Engineer: The target is the recombination protein RecR, and the site mixes nonpolar side chains with charged ones across helices and loops. How can a minibinder cover the greasy parts without stranding a charge away from water?

The target sequence: MAYPKALEELVEAFERFPGIGRRTAERLAFHVLRNADGGRLAEAIGRARGETLFCSVCGNLSEGDPCAICSDEGRDRSQLLVVEEPRAVEAVERSGAHGGLYHVLMGSLQPAEGSDSEHLNLGRLVERLREGAVREVILGTDPDAEGEATAMLVLEAVERAGLPVRVTRLARGLPAGSALEYLHRGVLEDALEGRTAVRTRRPDDGS

The 77-residue starting binder: MNRLLFTAIVLFKLAGRLNPDDPLYKELRAALQEIAESGEMTPEHEAVLKRYRDAVLDGPYGDEAREAVEEEESAEQ

Predicted structure:
């Protein structure tokens, strides 16, 4: 015997999520039916979809377009920090460490119709750089193989376009307050590779 | 950028979505990490990249892989 139609549709909707199988989808659907949280979830989904957009300039999540960062005339428009996802913008903004602009590679404004791929929007980055205000692209991808691969593609796109833009990347070192036994392998390797002399004294330097 | 390295990177990003547990994917992942860290590609790295490229292009996702490489080449214009 099949579930009621509306319930079956809800189960199928949850099942479309990556990593969600039929049994988990059923548990989610029953939770939504049995709990007041179901009504709040429906409202939150509606509001998020209706009030959230991707900035047409930088791809960050926003309620307005251009976003508040892109619209801020106090920002240094010559420095562009390239990140993969909007949560990286949030993290850097919370620190107050970056006074320039951002470009969010996976902040797709609208996937091409018929495409669901996690395609990096490098074409928009290159177009933005051709406008001529940006003098430095700072690669802010994660310090792992996936992030380095993304950074290589960005660098290739900038170099192939022949743009007079300096490309840098964030320095890699130990986070403040870190203990070595808790560091991600790539962070530790980068920190060791990038070690610098604190003080150097030649043996028997008799002048 | 070296065309082999560019192709391998595009395929690496594609394969991470499709089969992240493949031992060959993990071997490529390590090689790309080493290349990024050193700024140089050794003959050992080239061998890994070629092996991976051929495996993906000759595998069940070969047509999708070719399209992804072509799309990324076009997007850089």
């Amino acid at each position: 015997m099949a579930y009621p139609k509306a319930l079956e549709e809800l189960v199928e909707a949850f099942e479309r999520f990556p990593g969600i199988g039929r049994r988990t989808a059923e548990r989610l659907a029953f939770h939504v039916l049995r709990n007041a949280d179901g009504g709040r979830l429906a409202e939150a989904i509606g509001r998020a979809r209706g009030e959230t957009l991707f900035c047409s300039v930088c791809g960050n999540l926003s309620e307005g377009d251009p976003c508040a960062i892109c619209s801020d005339e106090g920002r240094d428009r010559s420095q562009l920090l390239v990140v993969e996802e909007p949560r990286a913008v949030e993290a850097v903004e919370r620190s107050g460490a970056h006074g320039g602009l951002y470009h969010v590679l996976m902040g797709s404004l609208q996937p091409a119709e018929g495409s669901d791929s996690e395609h990096l929007n490098l074409g928009r980055l290159v177009e933005r750089l051709r406008e001529g205000a940006v003098r430095e692209v700072i690669l802010g991808t994660d310090p792992d193989a996936e992030g380095e691969a993304t950074a290589m593609l960005v660098l290739e796109a900038v170099e192939r376009a022949g743009l007079p833009v300096r490309v840098t990347r964030l320095a890699r070192g130990l986070p403040a307050g870190s203990a070595l036994e808790y560091l991600h392998r790539g962070v530790l390797e980068d920190a060791l590779e990038g070690r610098t002399a604190v003080r150097t004294r030649r043996p028997d330097d008799g002048s | 950028m070296n065309r082999l390295l560019f192709t391998a990177i595009v395929l690496f990003k594609l394969a991470g979505r499709l089969n992240p547990d493949d031992p060959l994917y993990k071997e490529l992942r390590a090689a790309l990490q080493e290349i990024a860290e050193s700024g140089e590609m050794t003959p050992e790295h080239e061998a890994v990249l070629k092996r991976y490229r051929d495996a993906v292009l000759d595998g069940p996702y070969g047509d999708e892989a070719r399209e992804a490489v072509e799309e990324e080449e076009s997007a850089e214009q």

Analyst: That depends on where each side chain lands. All structures and outcomes here come from a prediction model, so real binding may differ. The starting binder has no reliable placement on the target.

Engineer: The first trial is L18P, in a binder loop. What does it do?

Analyst: With no settled pose, Leu18 has no known partner. The predicted effect is negative, and the variant is also unplaced, so contacts offer no explanation.

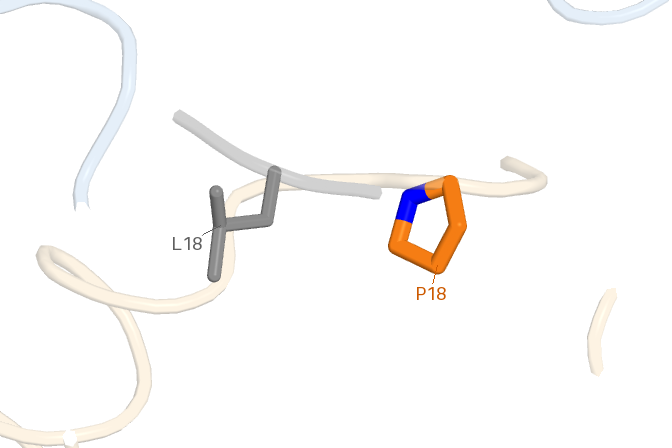
L18P is shown with no target residue near enough to draw; close-ups use gray for old side chains, orange for new ones and blue for the target. The close-ups each come from a single predicted structure, whose polar contacts are dashed; the text counts only contacts that most of the models share.

Engineer: What about I9R and K13R in binder helix 1, with A75E in helix 4?

Analyst: None of the original residues has a dependable contact. The variant underperforms the start in silico and still finds no clear pose. The cost cannot be assigned to any one mutation.

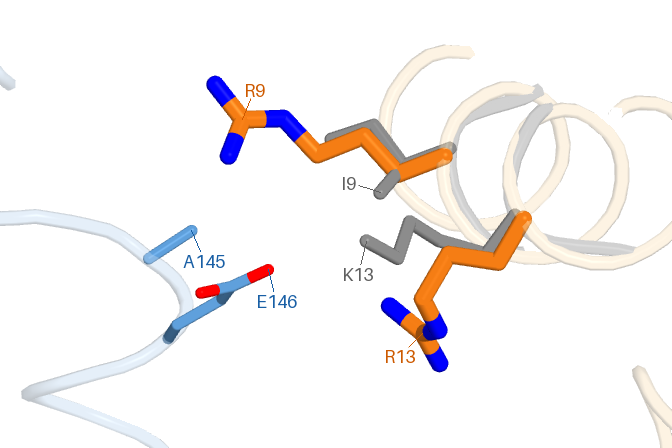
K13R and I9R are shown with the target's Ala145 and Glu146.

Engineer: L14I only rearranges a side chain in helix 1. Does that matter?

Analyst: Leu14 has no defined contacts, and the mutant is predicted to bind better, becoming the running best. A pose emerges, with Ile14 against the target's loop residues Leu109, His119 and Leu120. Isoleucine branches closer to the backbone than leucine, and that shape may suit this largely nonpolar patch.

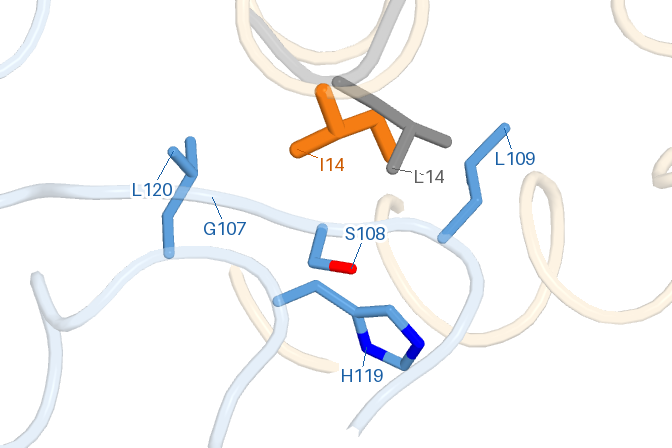
L14I is shown with the target's Gly107, Ser108, Leu109, His119 and Leu120.

Engineer: On that background, how do E73L and E76I in helix 4 fare?

Analyst: Glu73 has no lasting target contact. Glu76 lies against the target's Ala157 and forms a salt bridge with Arg160, but also sits near the like-charged Glu156. The predicted effect is strongly positive, and both mutations join the running best. Ile76 meets the target's Leu122, Val126 and Arg160, while binder Phe6 gains Leu122. Trading charge repulsion for nonpolar packing plausibly outweighs the lost salt bridge. Leu73 stays off the target, though its contribution cannot be separated.

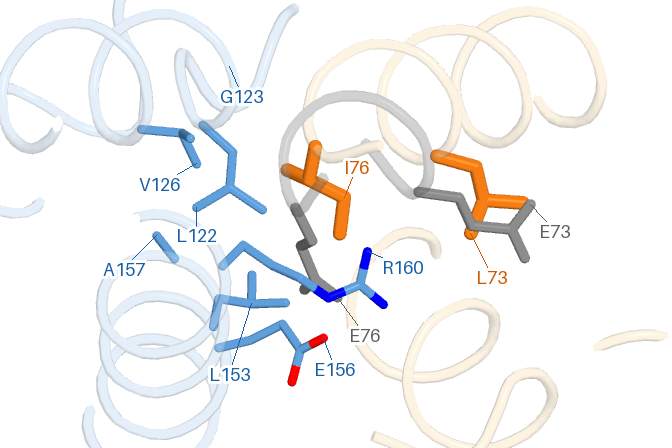
E76I and E73L are shown with target residues including Leu122, Val126, Glu156 and Arg160.

Engineer: Next come N19Q in a loop and K26Q in helix 2.

Analyst: Neither original residue holds on to the target. The pair is predicted to bind worse and is dropped. The glutamines make no steady contact either, yet the pose shifts: binder Val10 moves from the target's Leu120 to Leu153, and binder Glu71 reaches His119. The cause seems indirect.

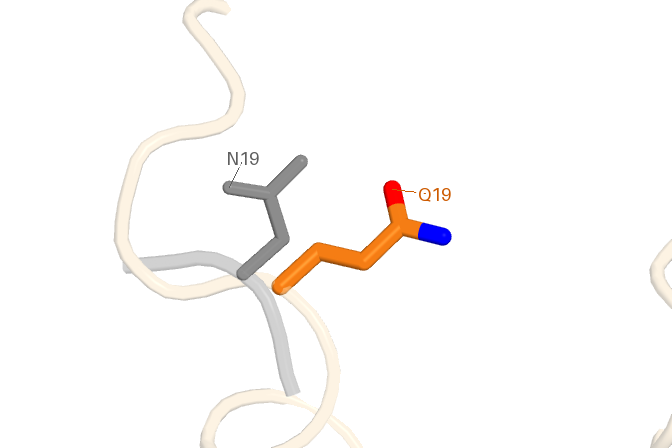
N19Q is shown with no target residue close enough to draw.

Engineer: And L18P again, now on the running best?

Analyst: Leu18 has no regular partner on the target. The mutant is less likely to bind, by the model. Pro18 has none either, but binder Phe12 loses the target's Ala145. Proline restricts the backbone, which might disturb the neighboring helix.

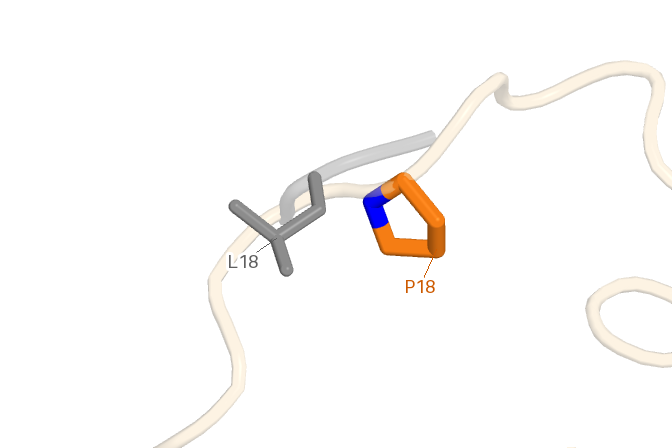
L18P is shown on the running best, with no target residue in drawing range.

Engineer: What happens with I76E and Q77L at the binder's C terminus?

Analyst: Ile76 rests on the target's Leu122, Val126 and Arg160, and Gln77 grazes Arg130 and Arg160. The change is predicted to be severely damaging. Glu76 pairs with the target's Arg130 and Leu77 finds Ala157, but binder Phe6 loses Leu122 and Val10 loses Leu120. Again, a salt bridge appears a poor substitute for nonpolar packing here.

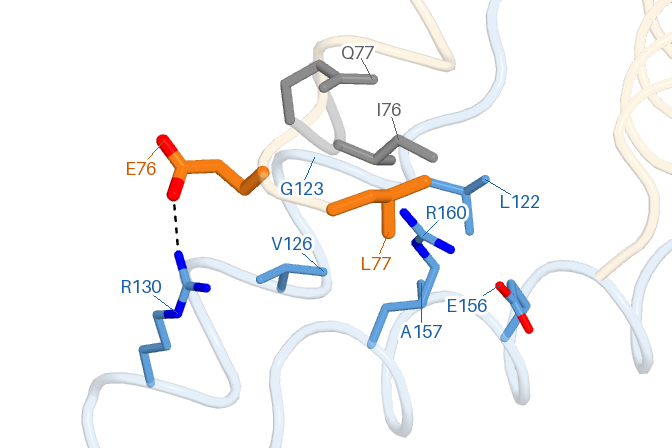
I76E and Q77L are shown with target residues including Leu122, Val126, Arg130 and Ala157.

Engineer: Take F12V in helix 1 with R17Y in the following loop.

Analyst: Phe12 covers the target's Ala145, Glu146 and Ala149, and Arg17 forms a salt bridge with Glu118. This variant is predicted to bind far worse. Val12 hardly reaches Glu146, and although Tyr17 hydrogen-bonds to that residue, the bridge is gone. Binder Lys13 also loses its bond to the Glu146 backbone. Valine is probably too short to cover the alanines, but either mutation could be costly.

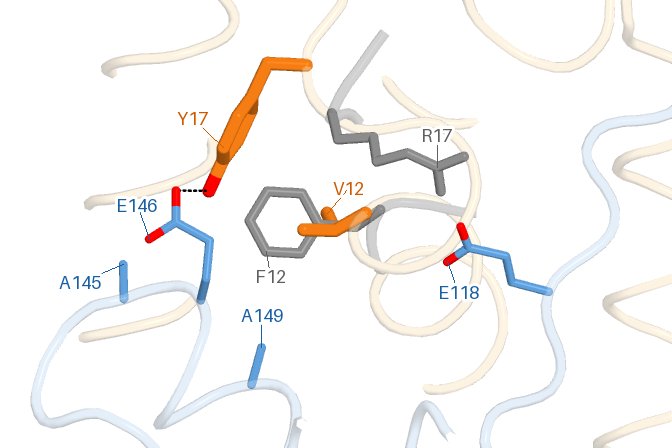
F12V and R17Y are shown with the target's Glu118, Ala145, Glu146 and Ala149.

Engineer: How about L11V, R29Y and I76E together?

Analyst: Leu11 has no stable target contact. Arg29, in helix 2, lies on the target's Ala145 and pairs with Glu146, while Ile76 occupies the patch around Leu122. The predicted effect is strongly negative, and no reliable pose remains. Tyrosine cannot keep the salt bridge, and glutamate again replaces a nonpolar contact, so both are suspects.

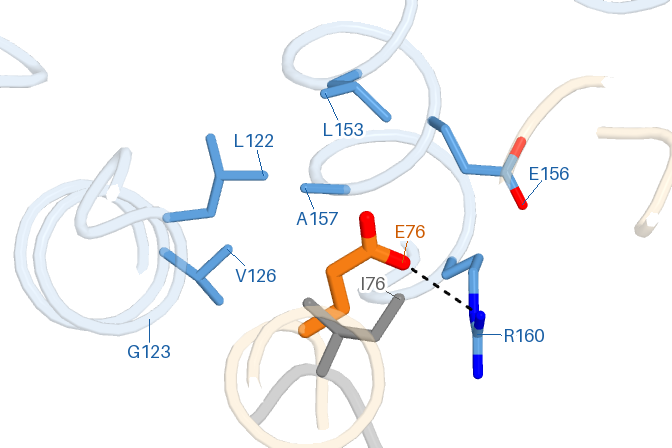
I76E is shown with target residues including Leu122, Val126, Glu156 and Arg160.

Engineer: What does F12Q do alongside A75E?

Analyst: Phe12 spans the target's Ala145, Glu146 and Ala149, while Ala75 just brushes Gly123. The pair underperforms badly in silico. Glu75 settles against Gly123, but Gln12 only skims Glu146. Alanines leave a shallow surface that a broad ring can cover, and a flexible amide presumably does so poorly.

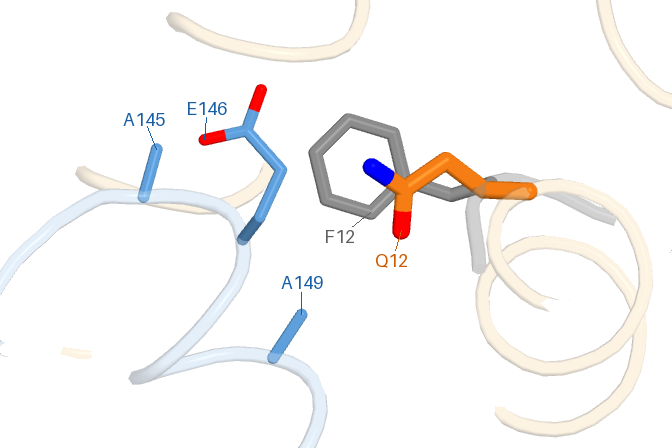
F12Q is shown with the target's Ala145, Glu146 and Ala149.

Engineer: Now three in helix 1: I9V, K13R and I14P.

Analyst: Ile9 touches the target's Ala149, Met152 and Leu153, and Ile14 now leans on Leu120. Lys13 lies along Met106 and Leu120, pairs with Glu84, and hydrogen-bonds to Thr150 and the Glu146 backbone. The variant is far less likely to bind, by the model, and loses its defined pose. Proline may disrupt the helix, and arginine may not fit lysine's polar network, but neither is tested alone.

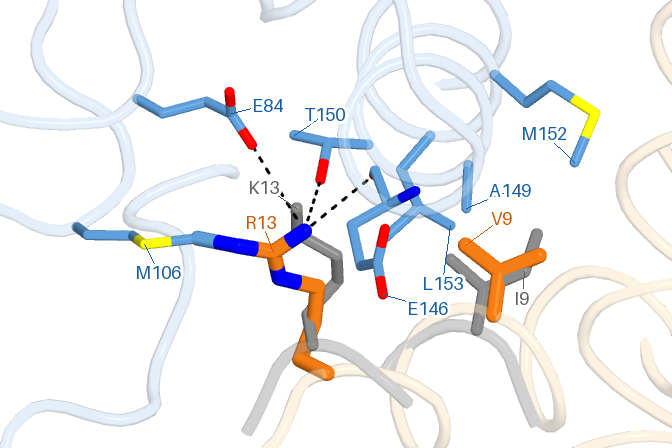
K13R and I9V are shown with target residues including Glu84, Glu146, Thr150 and Leu153.

Engineer: What comes of R29L, A36N and I76V?

Analyst: Arg29 pairs with the target's Glu146, Ala36 in helix 2 sits against Glu148 and Met152, and Ile76 touches Leu122, Val126 and Arg160. The predicted effect is negative. Leu29 contacts Glu146 without a salt bridge, Asn36 hydrogen-bonds to Glu148, and Val76 moves toward Glu156, Ala157 and Arg160. Binder Phe12 loses both target alanines. The new contacts apparently fail to repay those lost.

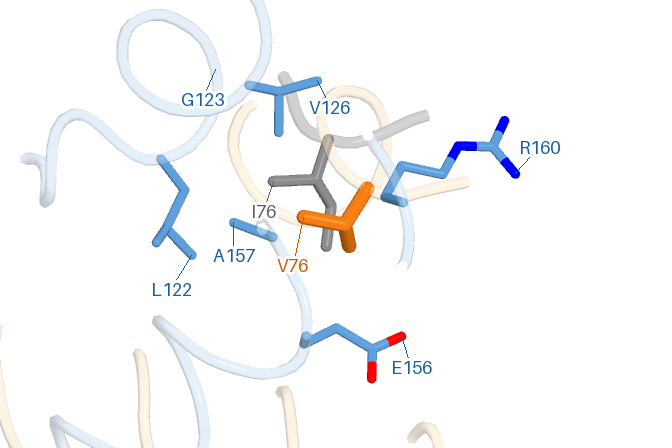
I76V is shown with target residues including Leu122, Val126, Ala157 and Arg160.

Engineer: Consider F6L and F12R in helix 1, with E72R in helix 4.

Analyst: Phe6 joins the target's Leu122 and Leu153, Phe12 covers Ala145 and Ala149, and Glu72 hydrogen-bonds to the Leu120 backbone. Together they are predicted to be very damaging, leaving no trustworthy placement. Removing two aromatic rings while reversing a charge gives several possible causes.

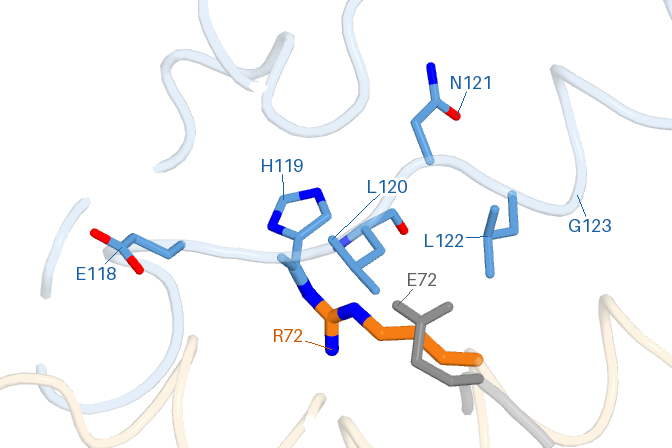
E72R is shown with the target's stretch from Glu118 to Gly123.

Engineer: And F12L, I14K and I35G?

Analyst: Phe12 lies over the target's alanines, Ile14 meets Leu120, and Ile35 in helix 2 barely reaches Met152. The trio is predicted to bind much worse, with no dependable pose. Lysine brings charge to a nonpolar contact and glycine tends to loosen helices, so this says little about Leu12 itself.

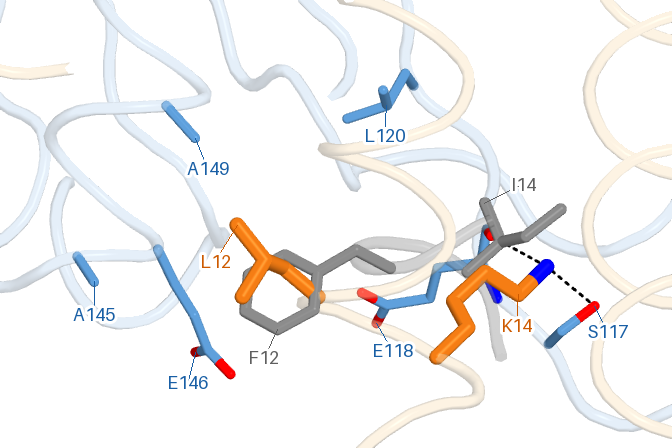
I14K and F12L are shown with target residues including Glu118, Leu120, Ala145 and Ala149.

Engineer: Where do M1Y, I9V and Y25K lead?

Analyst: Met1 touches the target's Met152 and Glu156, Ile9 meets Ala149, Met152 and Leu153, and Tyr25 in helix 2 grazes Glu146. The predicted effect is strongly negative. Tyr1 lies on Glu156 and Arg160, Val9 keeps only Ala149 and Leu153, and Lys25 has no steady partner. Positions 1 and 9 both release the target's Met152, which may explain part of the loss.

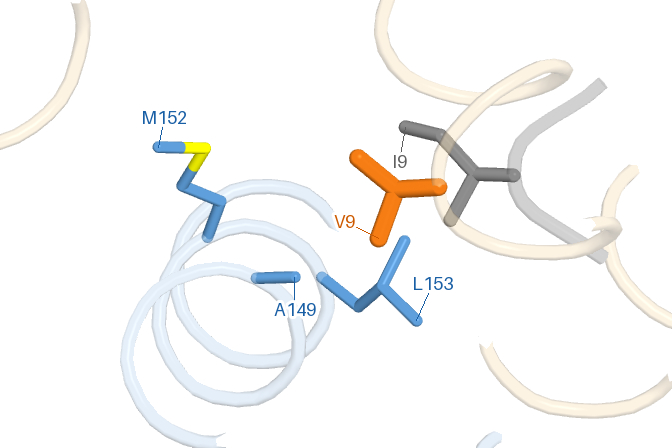
I9V is shown with the target's Ala149, Met152 and Leu153.

Engineer: What about V10K with R29K?

Analyst: Val10, in helix 1, rests on the target's Leu120, and Arg29 pairs with Glu146. The variant underperforms by a wide margin in silico and cannot be placed reliably. Lys29 keeps the positive charge, so a charge beside the leucine at binder position 10 is the likelier problem, though arginine's reach could matter too.

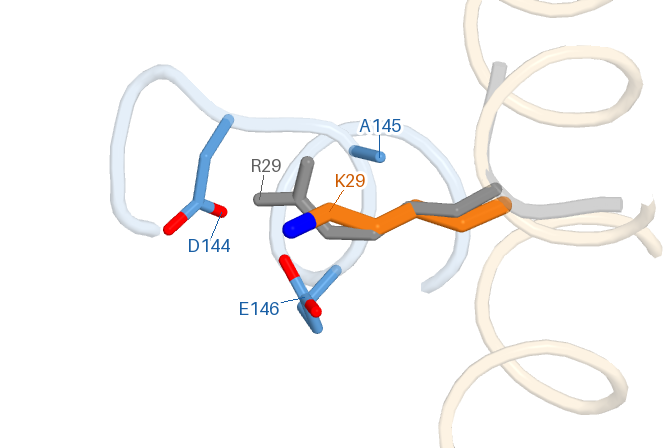
R29K is shown with the target's Asp144, Ala145 and Glu146.

Engineer: How do I9L, L32I and S74A compare?

Analyst: Ile9 contacts the target's Ala149, Met152 and Leu153. Leu32, in helix 2, only brushes Ala149 and Met152, and Ser74 in helix 4 has no steady contact. The set is predicted to be advantageous and becomes the running best. Leu9 keeps all three partners, Ile32 settles onto Ala145 and Ala149, and Ala74 stays off the target. Binder Ile14 and Tyr61 gain Leu109, and Val10 gains Leu153, although Lys13 and Gln33 lose hydrogen bonds to the target backbone. Closer nonpolar fit is a plausible reason, perhaps helped by alanine's preference for helices, but the three share the credit.

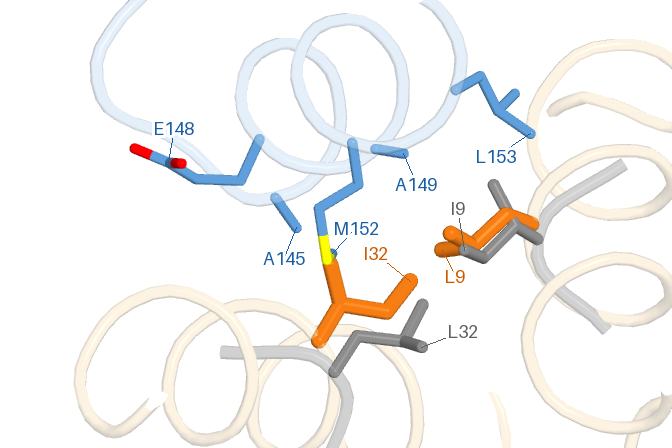
I9L and L32I are shown with the target's Ala145, Glu148, Ala149, Met152 and Leu153.

Engineer: What does E37Y in helix 2 do?

Analyst: Glu37 makes no consistent target contact. The mutation is predicted to be tolerated, with essentially no change, and is not kept. Tyr37 lies on the target's Arg185, Gly186 and Glu189, hydrogen-bonding to the glutamate. These extra contacts bring no evident gain, perhaps because water already satisfies this polar edge.

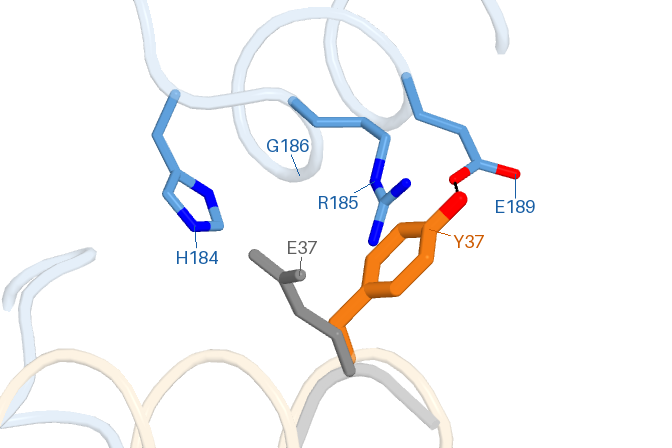
E37Y is shown with the target's His184, Arg185, Gly186 and Glu189.

Engineer: Which design comes out best overall?

Analyst: The one carrying I9L, L14I, L32I, E73L, S74A and E76I. It has a confident modelled interface and is predicted to bind far better than the start.

Its sequence: MNRLLFTALVLFKIAGRLNPDDPLYKELRAAIQEIAESGEMTPEHEAVLKRYRDAVLDGPYGDEAREAVEEELAAIQ

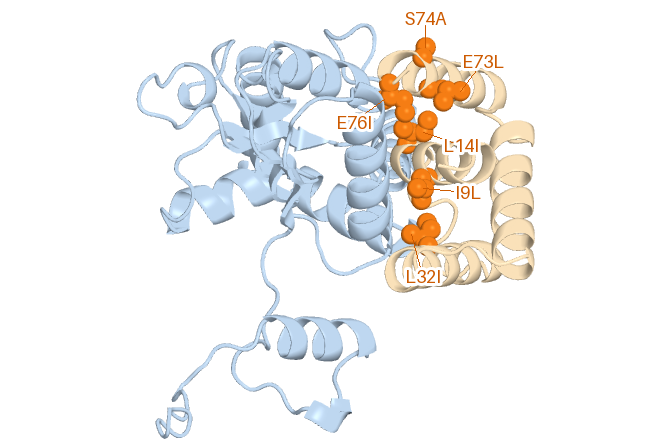
The final complex is shown with the target in pale blue, the binder in pale orange and the changed side chains as orange spheres.

Engineer: So what does this target want from a binder?

Analyst: The predictions favor broad nonpolar coverage. Binder Phe6, Leu9, Val10, Phe12 and Ile32 cover the target helix bearing Ala145, Ala149, Met152 and Leu153. Ile14 fits the loops at the target's Leu109 and His119, and Ile76 sits by Leu122 and Ala157. Polar support comes from binder Lys13 bonding to the target's Thr150, Arg29 pairing with Glu146, and Glu72 bonding to the Leu122 backbone.

The predictions favor keeping the ring at binder position 12 and avoiding charge at 10, 14 and 76, a shorter side chain at 9, and proline at 14 or 18. Most of these preferences are inferred from combined mutations. Added salt bridges or hydrogen bonds show no sign of making up for lost nonpolar packing.